Mutating a minibinder against the isomerase domain of mouse FKBP7

The surface covered by the binder was a patch of beta strands and adjoining loops on the FKBP-type domain of mouse peptidyl-prolyl cis-trans isomerase FKBP7. The binder, 78 residues long, lay against it with its first and second helices.

Target sequence: GDLLNAHYDGYLAKDGSKFYCSRTQDEGHPKWFVLGVGHVIKGLDIAMMDMCPGEKRKVIIPPSFAYGKEGYAEGKIPPNATLMFEIELYAVT

Starting binder sequence: SMLMKFLKKLKKIIRGVAIQYANGESPEMVKDILRVLLKKAQKLGMSLDEFFDFVLTIDSSKRFQKLVKRIKKIFKNQ

The predicted pose of the binder on its target:
Amino acid sequence: GDLLNAHYDGYLAKDGSKFYCSRTQDEGHPKWFVLGVGHVIKGLDIAMMDMCPGEKRKVIIPPSFAYGKEGYAEGKIPPNATLMFEIELYAVT
Amino acid sequence: SMLMKFLKKLKKIIRGVAIQYANGESPEMVKDILRVLLKKAQKLGMSLDEFFDFVLTIDSSKRFQKLVKRIKKIFKNQ
């Protein structure tokens, strides 16, 4: 239930294409969200549970901890996609 | 004081959340964030009414204020 402030960028592991960039949103401000309640995909919840403020982390997330067989965004994230995220954690409140 | 330090942080968080909401973030995410912040405020001695009164002073957007008022009503009924 902690409140986190982070930047995260998402890539398809298969070909490295970028599907998400928090840095181009909200005037470049890091995102505020609650950990562990579904504000982010499960793989991101797990990865961020043990991160400290100031830490950068690159994580590989299997589809069962991401968007599964359904995919997301009308095929932008295809079914059964493994993802890679680059995470920068700014604060835990 | 711990309360004043929290209030400074609260302003920063609410301004960021208001921008996220204006850019399409779900009302449910905003509600979850406010629940966490309310619990922390209450531990520092703020009432629910005081918390929401303060939050409503931070961002002047009518759309955001309408959401915050709706969330306040939900929390008062729990």
């Amino acid at each position: 239930g902690d409140l986190l402030n982070a930047h995260y960028d998402g890539y398809l592991a298969k070909d490295g294409s970028k599907f998400y960039c928090s840095r181009t949103q909200d005037e470049g401000h890091p995102k505020w969200f609650v950990l562990g309640v579904g504000h982010v995909i499960k793989g991101l919840d797990i990865a961020m549970m043990d991160m400290c403020p100031g830490e950068k982390r690159k994580v590989i997330i299997p589809p069962s901890f991401a968007y599964g067989k359904e995919g997301y965004a009308e095929g932008k994230i295809p079914p059964n996609a493994t993802l890679m995220f680059e995470i920068e954690l700014y604060a835990v409140t | 004081s711990m309360l004043m330090k929290f209030l400074k942080k609260l302003k920063k968080i609410i301004r960021g959340v208001a921008i996220q909401y204006a850019n399409g973030e779900s009302p449910e995410m905003v509600k979850d964030i406010l629940r966490v912040l309310l619990k922390k405020a209450q531990k520092l001695g703020m009432s629910l009414d005081e918390f929401f009164d303060f939050v409503l002073t931070i961002d002047s957007s009518k759309r955001f204020q309408k959401l915050v008022k709706r969330i306040k009503k939900i929390f008062k009924n729990q």

The target's strands presented L3, K31, W32, F33, V34 and T93, and its loops included D26, E27, H29, V37 and H39. Each round mutated the running best and was judged against it. All structures and outcomes were computed rather than measured, so every verdict on binding is a prediction.

Round 1 changed Q to L at position 20 and M to Q at position 29. In helix 1, Q20 had touched target K31 and W32 and hydrogen-bonded to the W32 backbone; in helix 2, M29 had touched target F33 and H39. The pair was predicted to be severely damaging, and no reliable bound arrangement emerged. Leucine's side chain cannot hydrogen-bond, which may have mattered, but neither mutation was isolated.

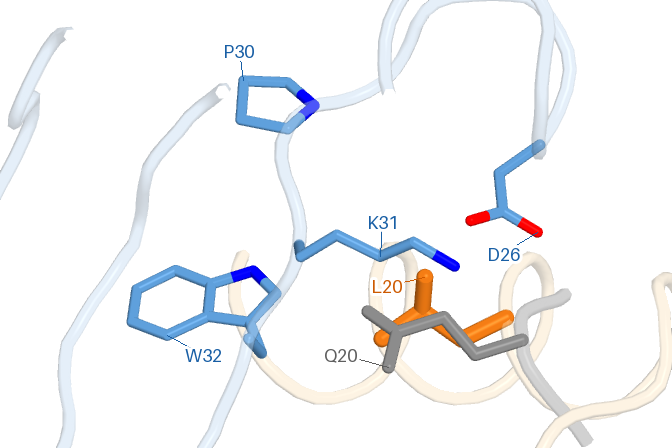
Q to L at position 20 near target K31 and W32, with the old side chain gray, the new one orange and target residues blue. These views use one predicted model apiece and draw its polar contacts as dashes; only those that persist from model to model count as bonds in the text.

Round 2 combined Q to Y at position 20 with D to M at position 32, in helix 2. The old residues had hydrogen-bonded to target W32 and H39, respectively. This too was predicted to be severely damaging. The binder could not be placed with confidence, perhaps because both polar anchors were replaced at once.

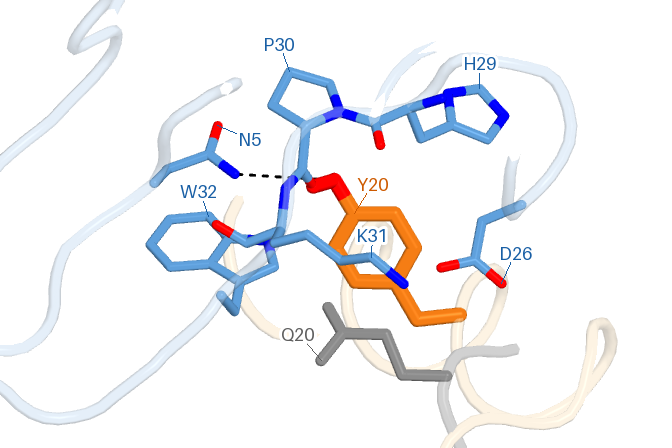
Q to Y at position 20, with target D26, K31 and W32.

In round 3, M to A at position 29 shortened the side chain resting on target F33 and H39. The mutation was predicted to be damaging. Alanine reached only H39, suggesting that methionine's length helped it cover this aromatic patch.

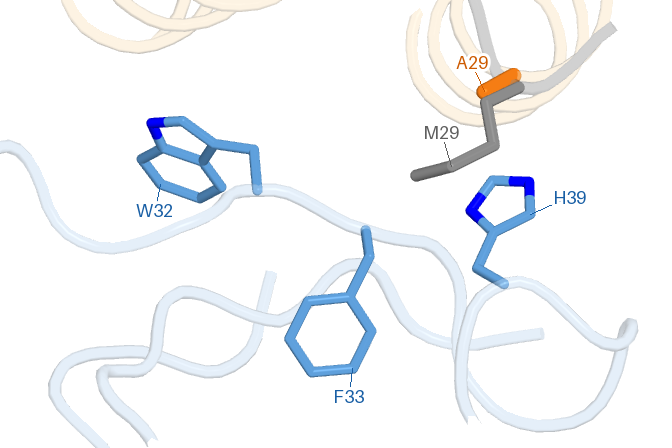
M to A at position 29, with target W32, F33 and H39.

Round 4 introduced K to V at position 12 and I to Y at position 13, both in helix 1. K12 had only grazed target W32, whereas I13 sat against target L3 and W32. Together they were predicted to be highly damaging, leaving no credible model of the complex. Tyrosine may have been too bulky for that nonpolar site, although valine could have contributed.

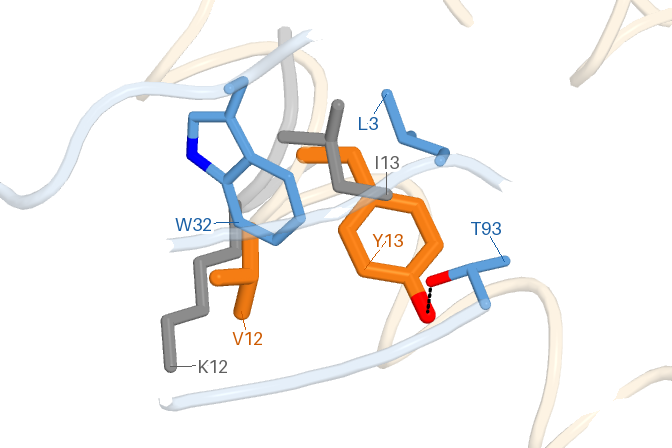
K to V at position 12 and I to Y at position 13, with target L3, W32 and T93.

Round 5 changed G to E at position 16, where helix 1 had made only glancing contact with target W32. Predicted to be advantageous, the mutation entered the running best. Glutamate lay against target H29 and hydrogen-bonded to W32, probably using space that glycine had left empty. It may also have steadied the helix.

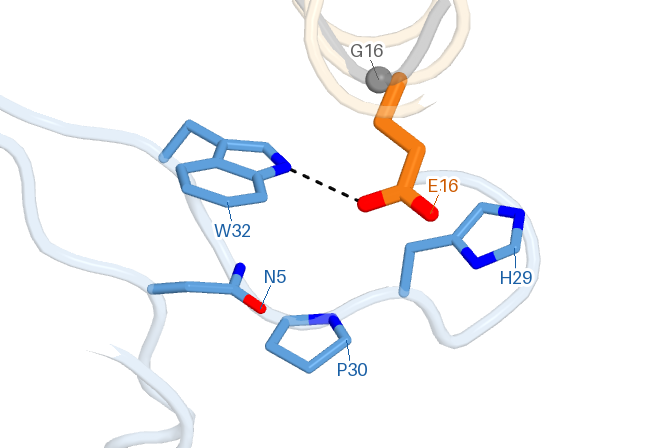
G to E at position 16, with target H29 and W32.

Round 6 tested D to M at position 32 alone, replacing the aspartate that touched and hydrogen-bonded to target H39. The change was predicted to be damaging. Methionine instead met target V34 and V37, and binder M29 also reached V34, but these nonpolar contacts apparently did not repay the lost hydrogen bond.

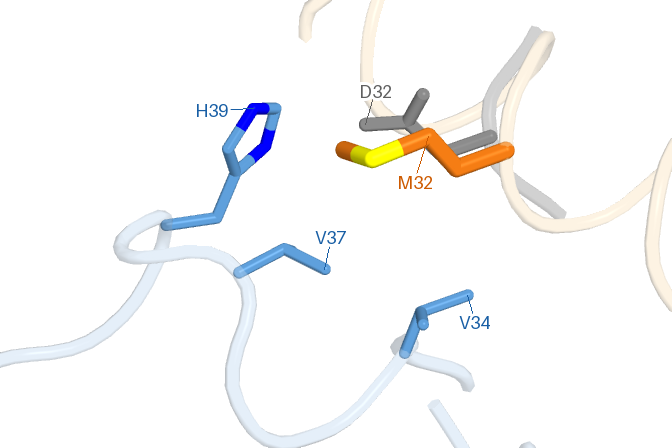
D to M at position 32, with target V34, V37 and H39.

In round 7, E to I at position 25 altered a binder loop residue with no lasting target contact. It was predicted to be advantageous and was carried forward. Isoleucine likewise made no lasting contact, and binder I33 lost its contact with target W32, so the contacts did not explain the gain.

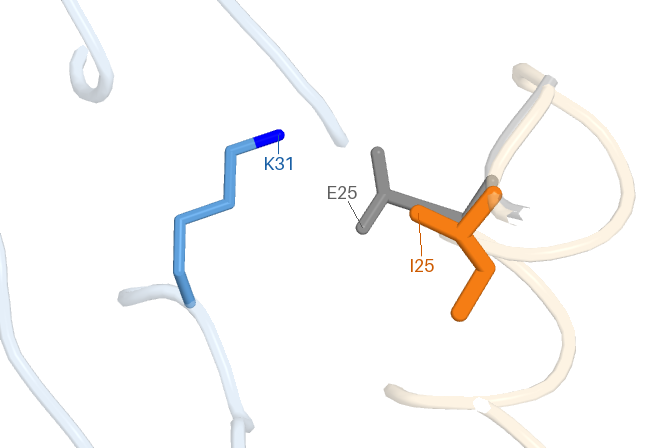
E to I at position 25, with target K31.

Round 8 changed I to Y at position 19, a helix 1 residue that leaned on target D26. The substitution was predicted to be damaging, even though tyrosine spread across target D26, E27 and H29. The ring may have crowded this polar loop, but the contacts alone gave no explanation.

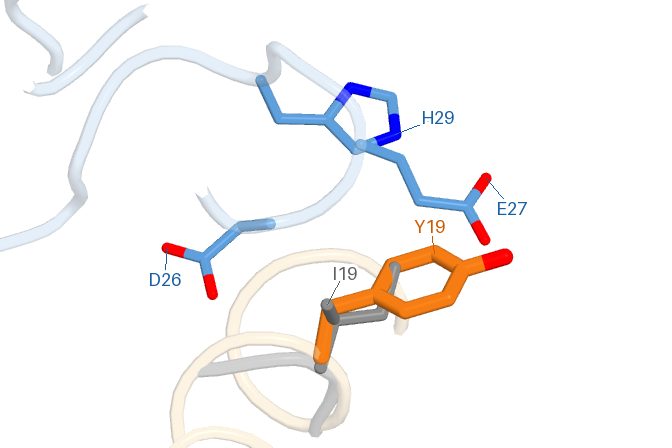
I to Y at position 19, with target D26, E27 and H29.

Round 9 made E to D at position 16, shortening the side chain that touched target H29 and hydrogen-bonded to W32. This was predicted to be damaging. Aspartate kept both interactions and also pressed against W32, so its shorter reach may have given the hydrogen bond poorer geometry.

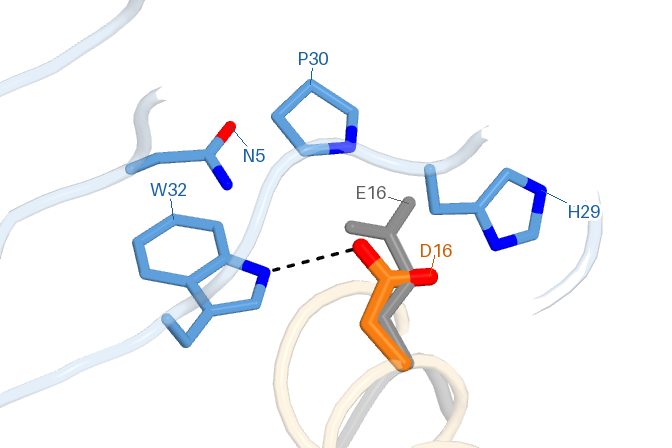
E to D at position 16, with target H29, P30 and W32.

Round 10 replaced the same partner of target H29 and W32 through E to T at position 16. Threonine was also predicted to be damaging. It touched both residues but formed no hydrogen bond, plausibly because it is short and lacks a carboxylate.

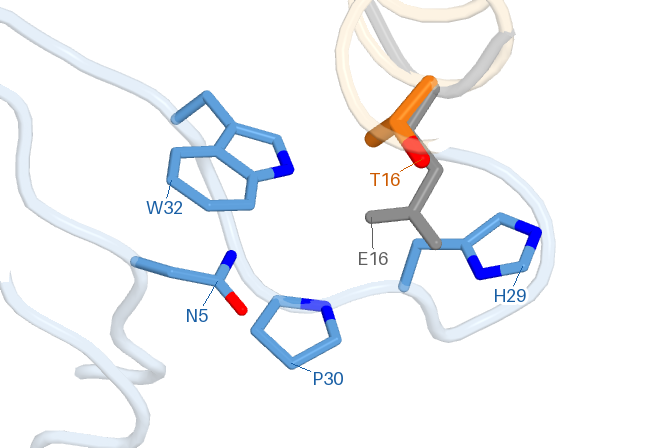
E to T at position 16, with target H29, P30 and W32.

In round 11, E to R at position 16 reversed the charge beside target H29 and W32. The reversal was predicted to be severely damaging. Arginine touched both, hydrogen-bonded to H29 and formed a salt bridge with target D26. However, its predecessor's hydrogen bond to W32 was gone, binder V17 left W32, and binder Q20 and N23 lost their hold on D26. Arginine seemed to gain its interactions at its neighbors' expense.

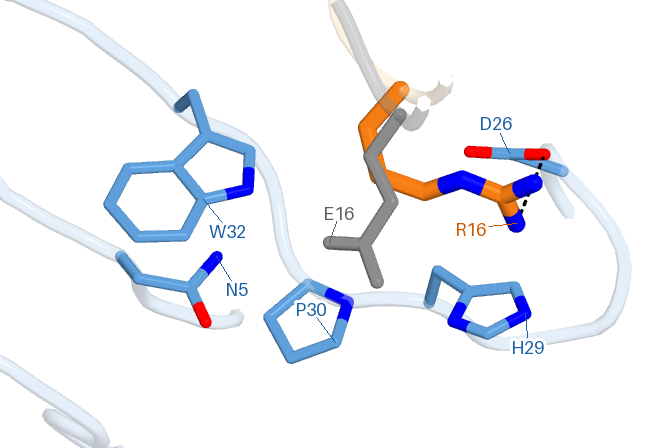
E to R at position 16, with target D26, H29 and W32.

Round 12 changed M to E at position 29, which in the running best rested on target H39. The exchange was predicted to be damaging. Glutamate kept that contact, so the cost may have come from putting a charge where a long nonpolar side chain fitted better.

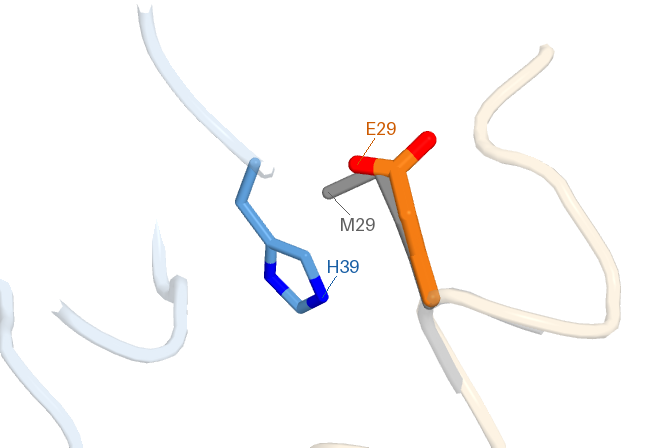
M to E at position 29, with target H39.

Round 13 made K to L at position 9, a helix 1 site without a persistent target contact. Leucine was predicted to be advantageous and joined the running best. It only brushed target T93, too little to explain the result, though it may have extended the nonpolar face one turn from binder I13.

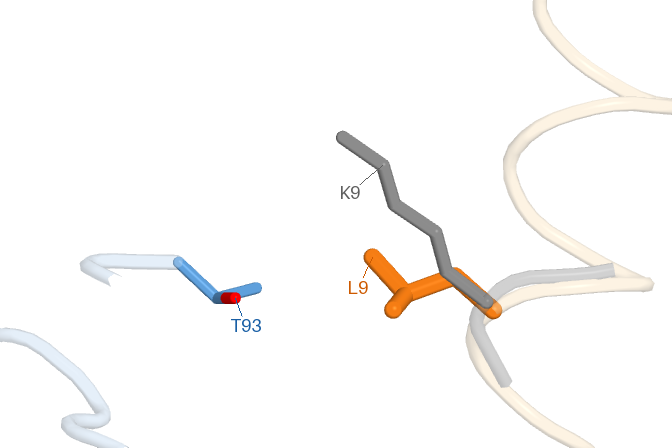
K to L at position 9, with target T93.

In round 14, D to K at position 32 replaced the hydrogen-bond partner of target H39. The effect was predicted to be strongly damaging. Lysine lay against target V37 and H39 without that bond. Taken with the methionine result, this suggested that the histidine favored an acidic acceptor and was especially ill suited to a positive neighbor.

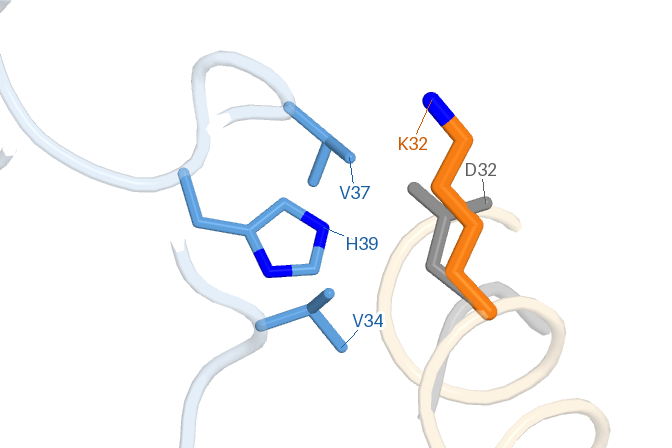
D to K at position 32, with target V34, V37 and H39.

Round 15 paired K to S at position 5, in helix 1, with D to S at position 59, in a loop. Neither old residue had consistently touched the target. The pair was predicted to be advantageous, and both mutations were kept. The serines made no stable contact either, so the gain was unexplained and could not be assigned to one of them.

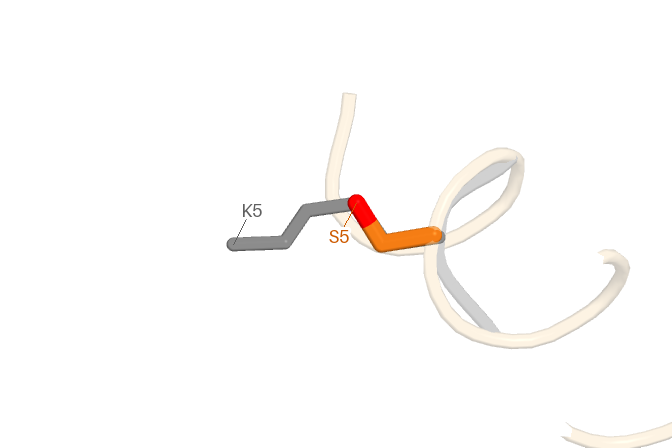
K to S at position 5, with no target residue near enough to be drawn.

Round 16 repeated I to Y at position 19 in the updated running best, where isoleucine touched target D26 and E27. Once more it was predicted to be damaging. Tyrosine added target H29, the residue against which binder E16 lay, so crowding remained a possible cause.

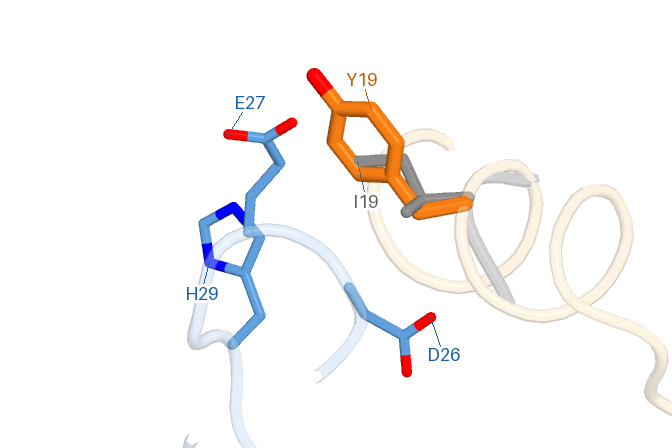
I to Y at position 19, beside target D26, E27 and H29.

Round 17 combined I to L at position 13 with L to W at position 37, in helix 2. Both old residues had touched target L3, and I13 also touched target W32. The combination was predicted to be severely damaging. Those contacts persisted, and tryptophan additionally reached target T93. A poorer fit around L3 was plausible, but either mutation could have been responsible.

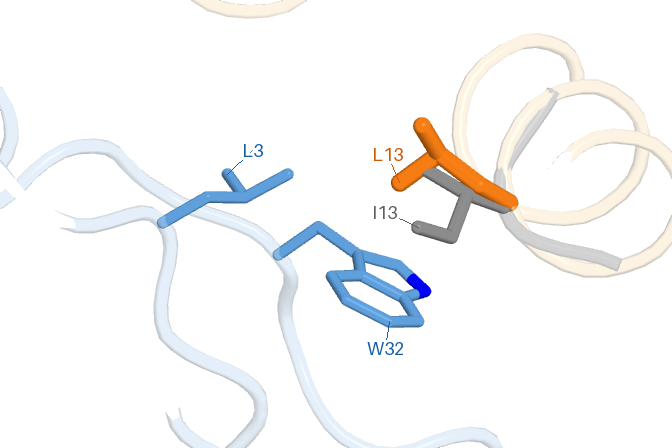
I to L at position 13, with target L3 and W32.

The best design overall was therefore that of round 15, carrying S5, L9, E16, I25 and S59. Its interface was modeled with confidence, and its mutations together were predicted to be highly advantageous relative to the start.

Final binder sequence: SMLMSFLKLLKKIIREVAIQYANGISPEMVKDILRVLLKKAQKLGMSLDEFFDFVLTISSSKRFQKLVKRIKKIFKNQ

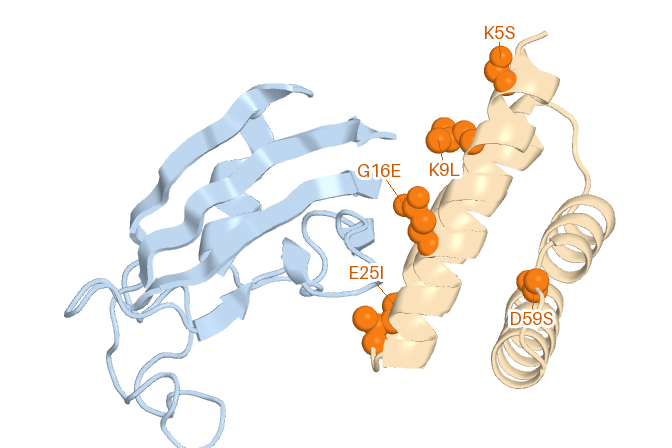
The final complex, with the target pale blue, the binder pale orange and side chains that differ from the start as orange spheres.

The predictions favored a binder that covered the target's strands with aliphatic side chains: I13 and V17 on target W32, I13, I33 and L37 on target L3, and V36 on target V34. Polar groups bordered this patch. Binder E16 hydrogen-bonded to target W32, Q20 to the W32 backbone, N23 to target D26 and D32 to target H39, while binder K40 lay against target T93. Single mutations gave the clearest support for a long acidic side chain at position 16, isoleucine over tyrosine at 19, a long nonpolar residue at 29 and an acidic acceptor at 32. Binder L9, I25 and the serine pair were also favored, despite little or no target contact.

The predictions disfavored positive charge at positions 16 and 32, a shorter side chain at 16 or 29, and trading the hydrogen bond to target H39 for nonpolar contact. Replacing binder Q20 or placing large aromatics at 13 or 37 also fared poorly, although only in paired mutations. On this surface, touching more of the target did not in itself improve predicted binding.